# Mutating a minibinder against a DUF952 domain-containing protein

The target is a DUF952 domain-containing protein from Pteridaceae.

Target sequence: MIPFRHIDDGFQYKSSLPQFDSYTLVMTGMEGESQQILYRISSFTELQNFKTTGLLHGNELDKSSGFIHLSKASQIASTLKKFFQGRPDLYLLSIDAEKLGDGVKYEKVDGVMASDSVFPHFYGPLGEFCPVPIEALLEVHKLELQEGKHILPF

Starting minibinder: MKFEKMFKRFEKRYEELSKEKDLNLLIDLLYDSKIAIFQVNYPPKGFGGLSEEEKEEIKKRFEKLKEKVEKDVEEEEKKQ

In silico complex, binder last:
């Protein structure tokens, strides 16, 4: 993966295939592109259960809705400010959407003052309430507070 | 009907917590209650429309529960 502007052996550079701009862009995009990452804001207790059981079952709000509430990166700051202002012991979980299969739907949520009000909701691949498996967990970041505001890693 | 089921789940959760008052779990319930009150005004898909009178009734139930939880949180924090 060394990007040469002089890959020039002219020669040894995947020489068996012609290079088209669109083909090159597709290959580059597929290799370096977005792993679709979704997020969960979790309490300490939810995270410990997730680690212990291997399953993120969600809370009573999730269960009553029939899906686990997730977020896009761009929605986290506003969600924390609206619902979790000043709350300690929260964790931001990075979730690999590919490990969730076809069970994620993007749905508009009214009353949210975010610039993007379309949220990822995990219904499960069979349309029945389904926990998020630990295999989808990519990263855990503890949300520290500074002056009552949560510090994001992005 | 869905909000009534949700409230019964919250009520049962509080009942369990009032026997063993775990501060972290009480705080979880406190914040979940705040979100539930928001959802009454902006219901999730499939929750059906409520009349304004029905919204006020169910919000009052969630508010009363939230106040009980807040009181328990304050009392448990004093023991710290």
């Amino acid at each position: 993966m060394i990007p040469f502007r002089h890959i020039d052996d002219g020669f040894q550079y995947k020489s068996s295939l012609p290079q088209f701009d669109s083909y090159t862009l597709v290959m580059t995009g597929m290799e370096g592109e977005s792993q679709q990452i979704l997020y969960r804001i979790s309490s300490f207790t939810e995270l410990q259960n997730f680690k212990t059981t291997g399953l993120l079952h969600g809370n009573e709000l999730d269960k009553s809705s029939g899906f686990i509430h997730l977020s896009k990166a761009s929605q986290i700051a506003s969600t924390l400010k609206k619902f979790f202002q000043g709350r300690p012991d929260l964790y931001l979980l990075s979730i690999d959407a590919e490990k969730l299969g076809d069970g994620v739907k993007y749905e508009k949520v009214d009353g949210v003052m975010a610039s993007d009000s379309v949220f990822p909701h995990f219904y499960g691949p069979l349309g029945e309430f389904c926990p998020v498996p630990i295999e989808a967990l990519l990263e855990v970041h503890k949300l520290e507070l500074q002056e009552g505001k949560h510090i994001l890693p992005f | 009907m869905k909000f009534e089921k949700m409230f019964k789940r919250f009520e049962k959760r509080y009942e369990e917590l009032s026997k063993e008052k775990d501060l972290n779990l009480l705080i979880d319930l406190l914040y979940d209650s705040k979100i539930a009150i928001f959802q009454v005004n902006y219901p999730p898909k499939g929750f059906g429309g409520l009349s304004e009178e029905e919204k006020e009734e169910i919000k009052k139930r969630f508010e009363k529960l939230k106040e009980k939880v807040e009181k328990d949180v304050e009392e448990e924090e004093k023991k710290q």

Nothing here is measured: the structures are computed, and every binding outcome is inferred from them.

1. The first candidate is Y31R, in the binder's second helix, where Tyr31 rests against Phe84 and Arg87 on a target loop. The mutation is predicted to diminish binding sharply, and the starting design remains the incumbent. The variant cannot be placed reliably, so its contacts are unknown. A plausible reason is that it gives up an aromatic ring while putting a positive charge beside the target's own arginine.

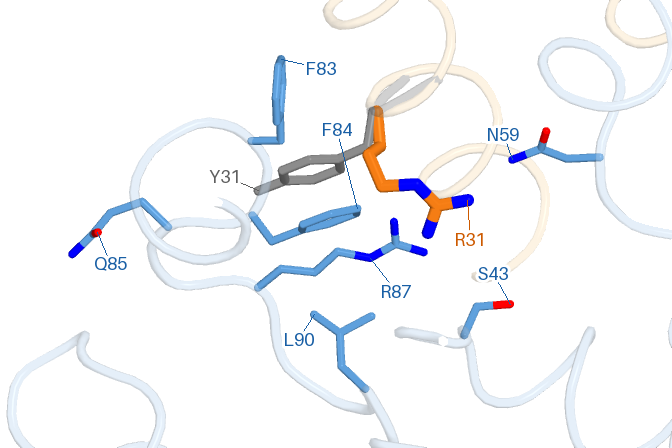
Y31R laid onto the earlier design's pose, with the old side chain in gray, the new one in orange, and target residues including Phe83, Phe84 and Arg87 in blue. Dashes in these pictures mark polar contacts in a single prediction; only those that persist from model to model count as bonds in the text.

2. G48S changes a binder loop glycine that has no consistent contact with the target. Predicted binding is essentially unchanged, and the incumbent stays. Serine finds no regular partner either, so the loop seems to accept a small side chain here without profiting from it.

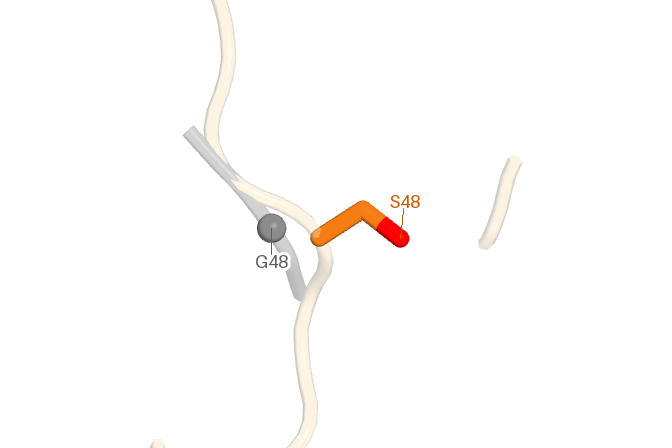
G48S, with no target residue near enough to be drawn.

3. I35F alters the second helix where Ile35 meets a hydrophobic cluster of the target's Leu61, Phe83 and Phe84. The result is a large predicted loss. Phe35 keeps Leu61 and Phe83 and reaches His69, but misses Phe84, and the salt bridge from the binder's Lys45 to the target's Glu107 disappears. In this design, the bulkier ring may be hard to fit without disturbing neighboring contacts.

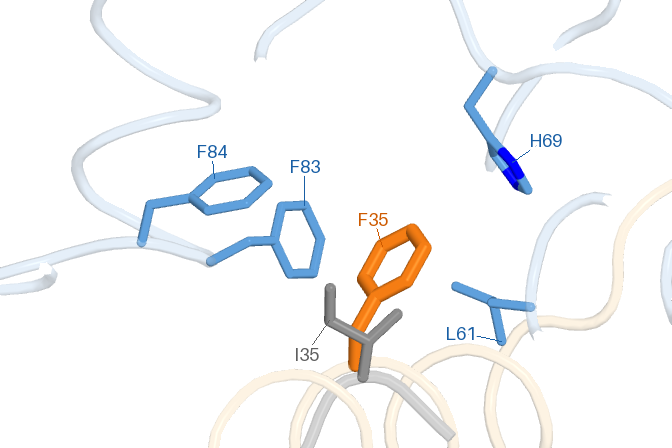
I35F with the target's Leu61, His69, Phe83 and Phe84.

4. In L25E, the residue replaced is a second-helix leucine lying against the target's Thr45. This is predicted to diminish binding, so Leu25 stays. The glutamate only grazes Thr45. Leucine probably covers the threonine's methyl group, a job poorly suited to a carboxylate that prefers to remain in water.

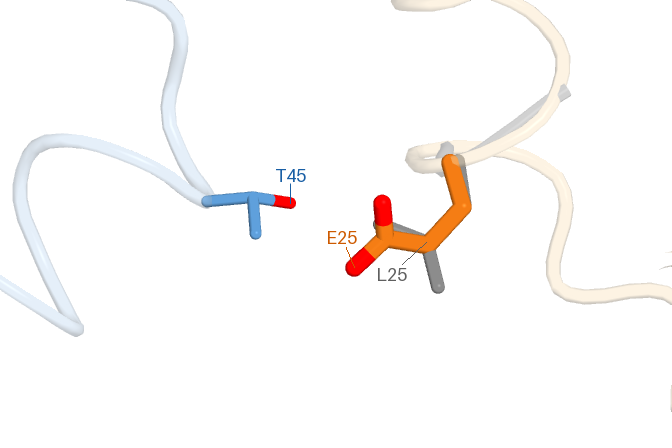
L25E beside the target's Thr45.

5. Y31Q returns to the tyrosine that lies against the target's Phe84 and Arg87. The candidate shows a large predicted loss. Gln31 retains only Arg87, and the binder's Leu25, Lys45 and Phe47 lose their respective contacts with Thr45, Glu107 and Ser64. New interactions appear, from the binder's Arg9 to Glu60, Phe38 to Val109 and Gln39 to His69, but do not compensate. Since a neutral replacement also suffers, the missing ring looks more important than charge alone.

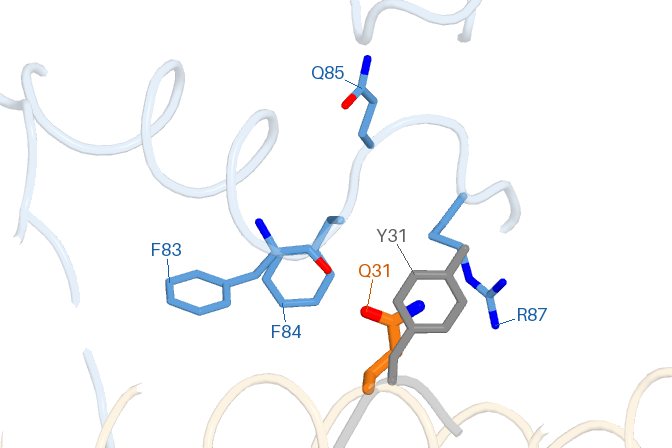
Y31Q with the target's Phe83, Phe84, Gln85 and Arg87.

6. Next is K45R, at the binder loop lysine that forms a salt bridge with the target's Glu107. Predicted binding holds about level, and the incumbent keeps its lysine. Arginine makes the same bridge, which suggests that either positive side chain can serve.

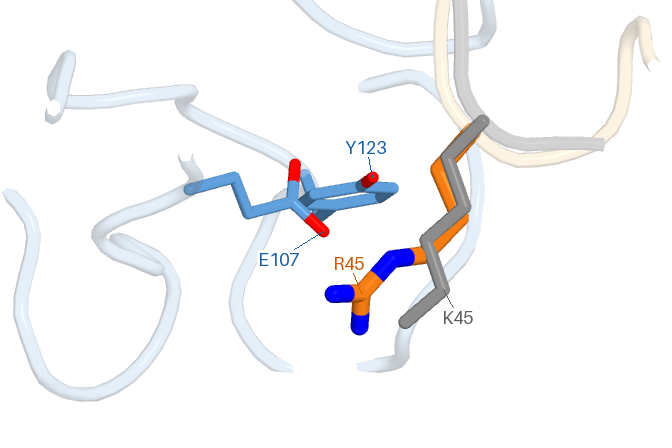
K45R with the target's Glu107 and Tyr123.

7. F38G removes a second-helix side chain that touches the target's Lys82, Phe83 and Gly111. Binding is predicted to diminish greatly. No dependable arrangement of the complex emerges. Glycine offers nothing to replace the ring's contacts, and its flexibility may also loosen the helix.

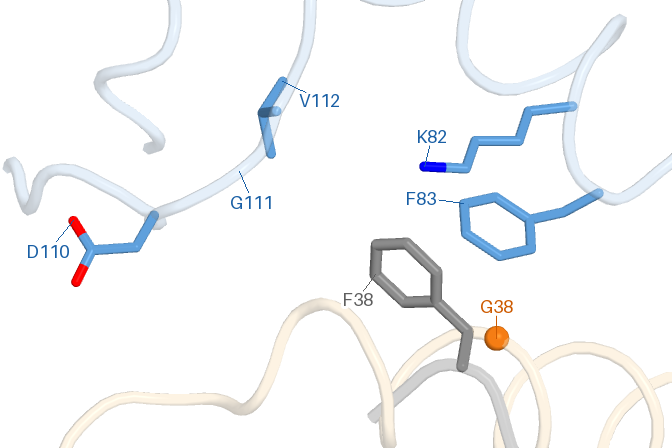
F38G with the target's Lys82, Phe83, Asp110, Gly111 and Val112.

8. F38M puts methionine in place of the same phenylalanine, again facing the target's Lys82, Phe83 and Gly111. This is a large predicted loss, and the starting design is still the incumbent. The binding geometry is too uncertain to read contacts from. Hydrophobicity alone seems insufficient here, perhaps because a flexible chain cannot reproduce the ring's flat surface.

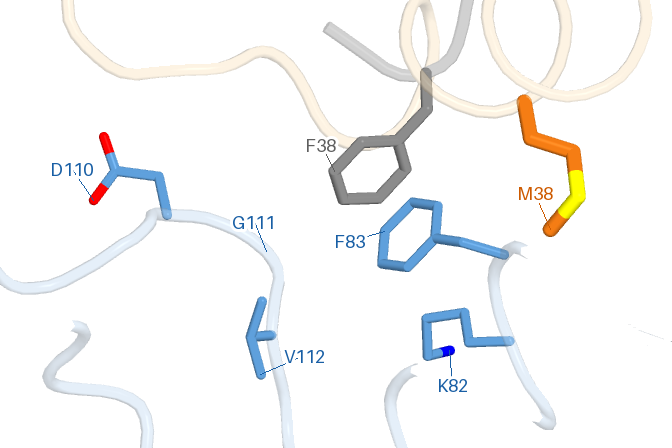
F38M with the target's Lys82, Phe83, Asp110, Gly111 and Val112.

9. F38D swaps that ring, with its contacts to the target's Lys82, Phe83 and Gly111, for a short acidic side chain. The mutation is predicted to boost binding, and this candidate becomes the incumbent. Asp38 gives up Gly111 but still touches Phe83 and forms a salt bridge with Lys82. The charge pair probably more than repays the loss of the ring, something neither glycine nor methionine can offer.

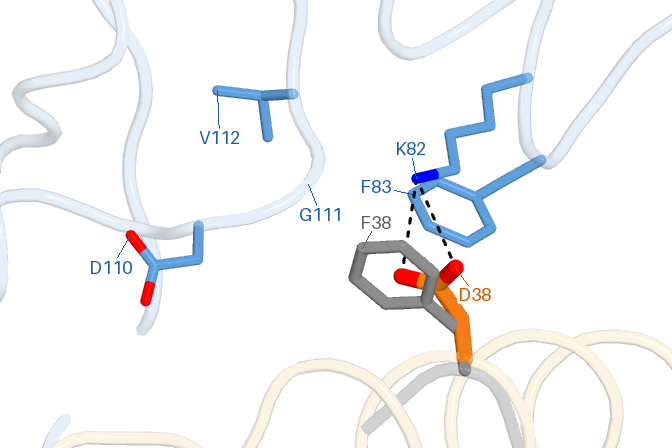
F38D with the target's Lys82, Phe83, Asp110, Gly111 and Val112.

10. On the F38D background, Y42K replaces a binder loop tyrosine that lies across the target's Asp110 and Gly111. A large predicted loss follows. Lys42 touches Asp110 without forming a salt bridge and no longer covers Gly111, although the binder's Arg9 picks up a hydrogen bond to Ser64. Glycine leaves the target's backbone exposed, and a broad ring likely fits that surface better than a thin, charged chain.

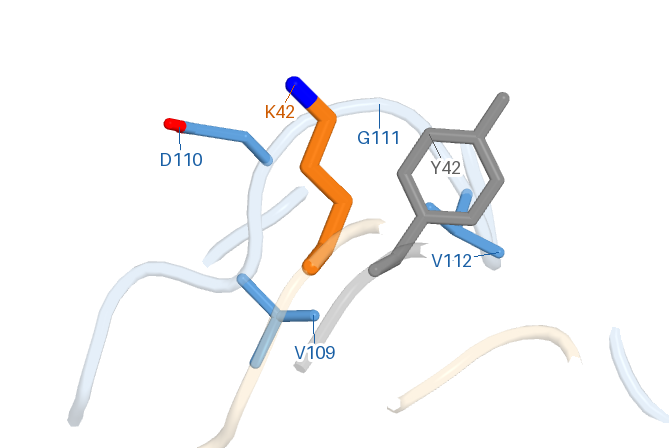
Y42K with the target's Val109, Asp110, Gly111 and Val112.

11. R9N moves to the binder's first helix, where Arg9 leans against Glu60 in a target helix. It is predicted to diminish binding substantially. Asn9 merely brushes Ser64, and the binder shifts on the target: its Phe10 and Asp32 leave Leu61 and its Leu25 leaves Thr45, while its Gln39 gains contact with Leu61. Arginine's reach and charge may help hold the whole binder in position.

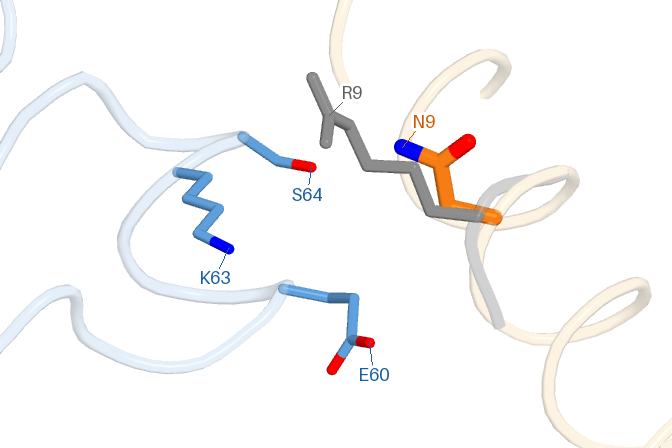
R9N with the target's Glu60, Lys63 and Ser64.

12. N41M changes a second-helix asparagine with no regular partner on the target. This brings a predicted gain, and the incumbent is now F38D+N41M. Met41 has no regular partner either. Elsewhere, the binder's Arg9 trades its packing against Glu60 for Lys63 and Ser64, coming close to the lysine's like charge, while the Asp32 contact with Leu61 and the Lys45 bridge to Glu107 drop out. These contacts do not explain the gain. Methionine favors helices more than asparagine does, so an effect within the binder is possible.

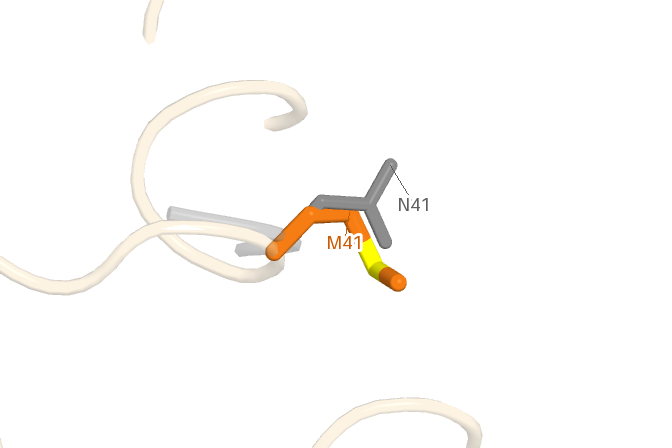
N41M, with no target residue close enough to appear.

13. Y31Q is applied to the new incumbent, in which Tyr31 touches the target's Phe83, Phe84 and Arg87. The outcome is a predicted loss, so tyrosine stays. Gln31 hydrogen-bonds to the backbone of Phe83 and keeps Phe84 but loses Arg87, and the binder's Arg9 moves away from Lys63. The hydrogen bond may soften the loss compared with candidate 5, yet glutamine apparently cannot span this patch as the ring does.

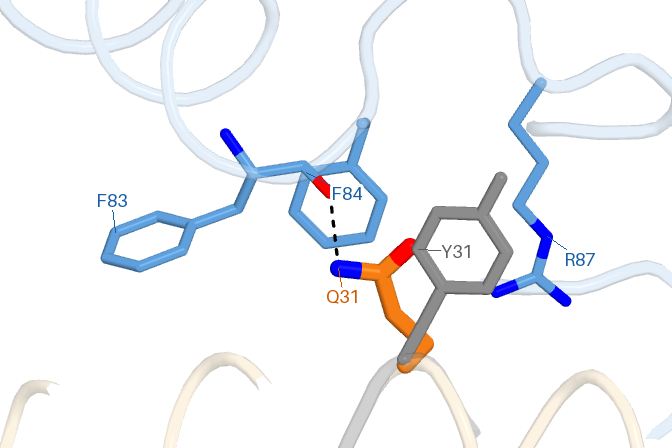
Y31Q with the target's Phe83, Phe84 and Arg87.

14. I35F also comes up on this background, where Ile35 still contacts the target's Leu61, Phe83 and Phe84. Predicted binding is about the same, and Ile35 is retained. Phe35 again misses Phe84, but the binder adds a contact from Leu29 to Glu60 and hydrogen bonds from Asp32 to the Glu60 backbone and from Gln39 to Ser65. These may offset the missing contact. Set beside candidate 3, this shows how a mutation's predicted cost can depend on the surrounding sequence.

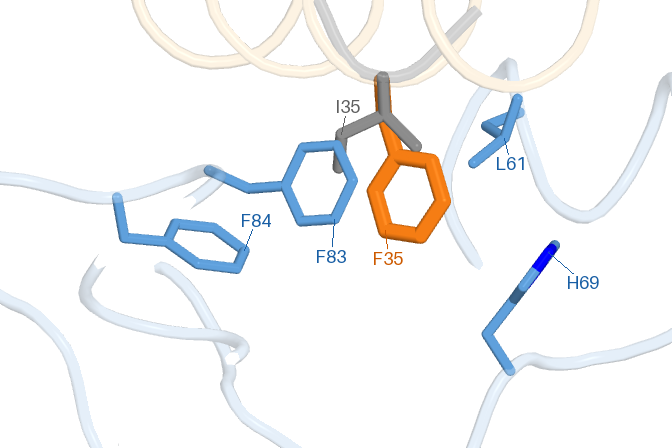
I35F with the target's Leu61, His69, Phe83 and Phe84.

15. R9S shortens the first-helix arginine, which in this incumbent forms a salt bridge with the target's Glu60 and lies along Lys63 and Ser64. Binding is predicted to diminish steeply. Ser9 hardly reaches Glu60, the binder's Asp32 ends up near that same negative charge, and its Gln39 loses Leu61. As with asparagine, a short neutral residue seems unable to stand in for arginine, even though it removes the like-charge encounter with Lys63.

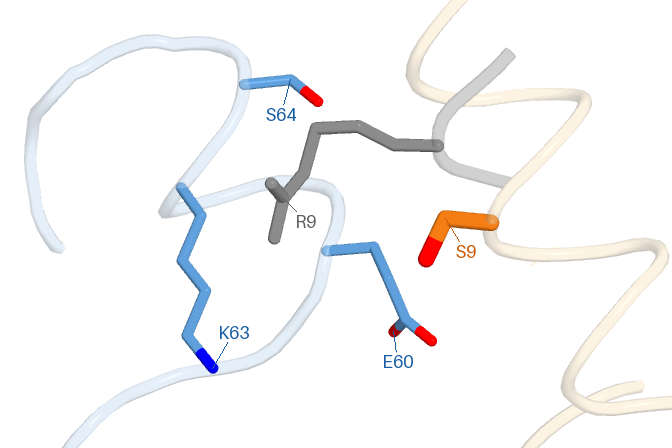
R9S with the target's Glu60, Lys63 and Ser64.

16. I27W enlarges a second-helix residue that only skims the target's Arg87. It gives a large predicted loss. Trp27 lies against Arg87 and Pro88 and makes a backbone hydrogen bond with Arg87. Meanwhile, the binder's Asp32 shifts its packing from Asn59 to Leu61, and its Gln39 leaves Leu61. Extra bulk at this edge may disturb the central fit by more than the new contacts are worth.

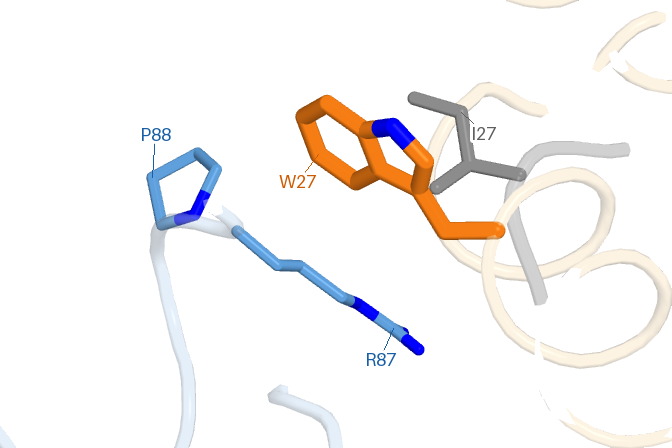
I27W with the target's Arg87 and Pro88.

17. R13L replaces another first-helix arginine, one that sits against the target's Glu60. The mutation is predicted to diminish binding severely. The complex has no trustworthy pose, so the reason is tentative: leucine removes a positive charge near the glutamate and offers it only hydrocarbon.

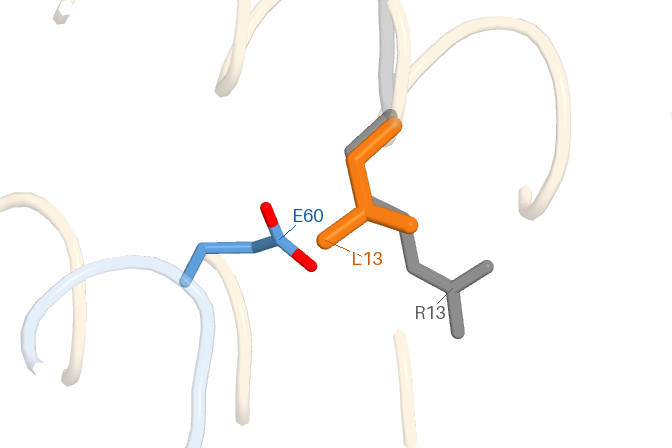
R13L laid onto the earlier design's pose, beside the target's Glu60.

18. I27Y puts tyrosine in place of the isoleucine that lightly contacts the target's Arg87. The predicted loss is large, and the incumbent stands. Tyr27 settles against Arg87, while the binder's Asp32 gains contact with Leu61 and hydrogen bonds to the backbone of Glu60 and Leu61. However, its Arg9 leaves Lys63 and its Gln39 leaves Leu61. Both aromatics at position 27 rearrange this region, suggesting that a large ring alters how the helix sits.

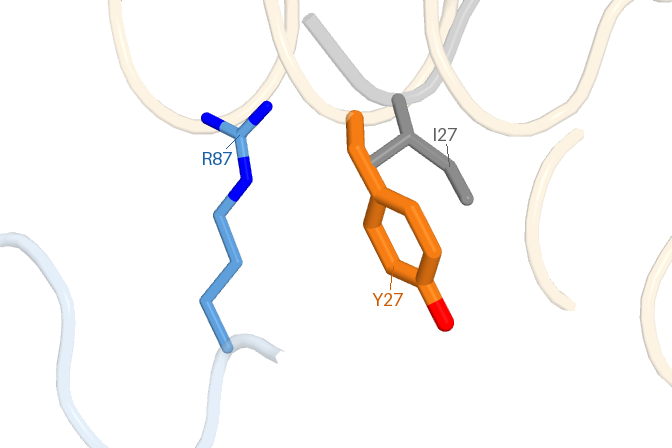
I27Y beside the target's Arg87.

The best design overall is F38D+N41M, a predicted gain over the start with a confidently modelled interface.

Final sequence: MKFEKMFKRFEKRYEELSKEKDLNLLIDLLYDSKIAIDQVMYPPKGFGGLSEEEKEEIKKRFEKLKEKVEKDVEEEEKKQ

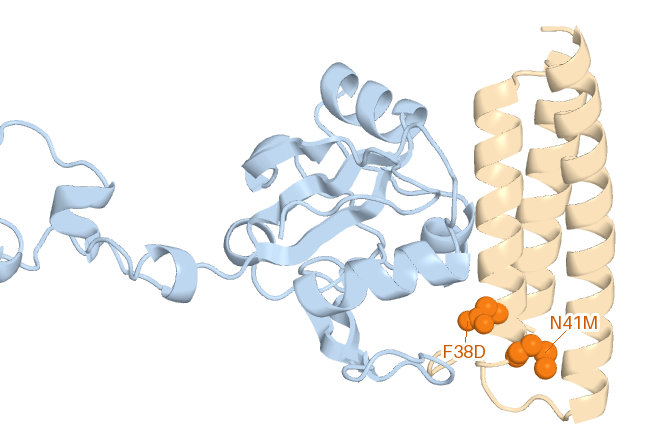
The final complex, with the target in pale blue, the binder in pale orange, and the side chains that differ from the start as orange spheres.

The predictions favor a binder that covers the target's hydrophobic Leu61, Phe83 and Phe84 and pairs with the charges around them. On the second helix, that means an aromatic ring at 31, isoleucine at 35 (phenylalanine is tolerated on only one of two backgrounds), and nonpolar leucine at 25 against Thr45. Aspartate is preferred at 38, opposite Lys82. Methionine is favored over asparagine at 41, without any consistent target contact. The first helix does best with long, positive arginines at 9 and 13 near Glu60, and the loop with tyrosine at 42 over Asp110 and Gly111.

The binder's Met6 and Phe10 also cover Leu61, its Asp28 pairs with Arg87, and its Asp32 and Gln39 hydrogen-bond to Asn59 and His69, though none of these five is tested by mutation. Arginine at 45 and serine at 48 make little predicted difference.

The predictions disfavor short neutral residues at 9, leucine at 13, glutamate at 25, large aromatics at 27, arginine or glutamine at 31, glycine or methionine at 38, and lysine at 42. They favor preserving the overall fit over adding contacts at its edge.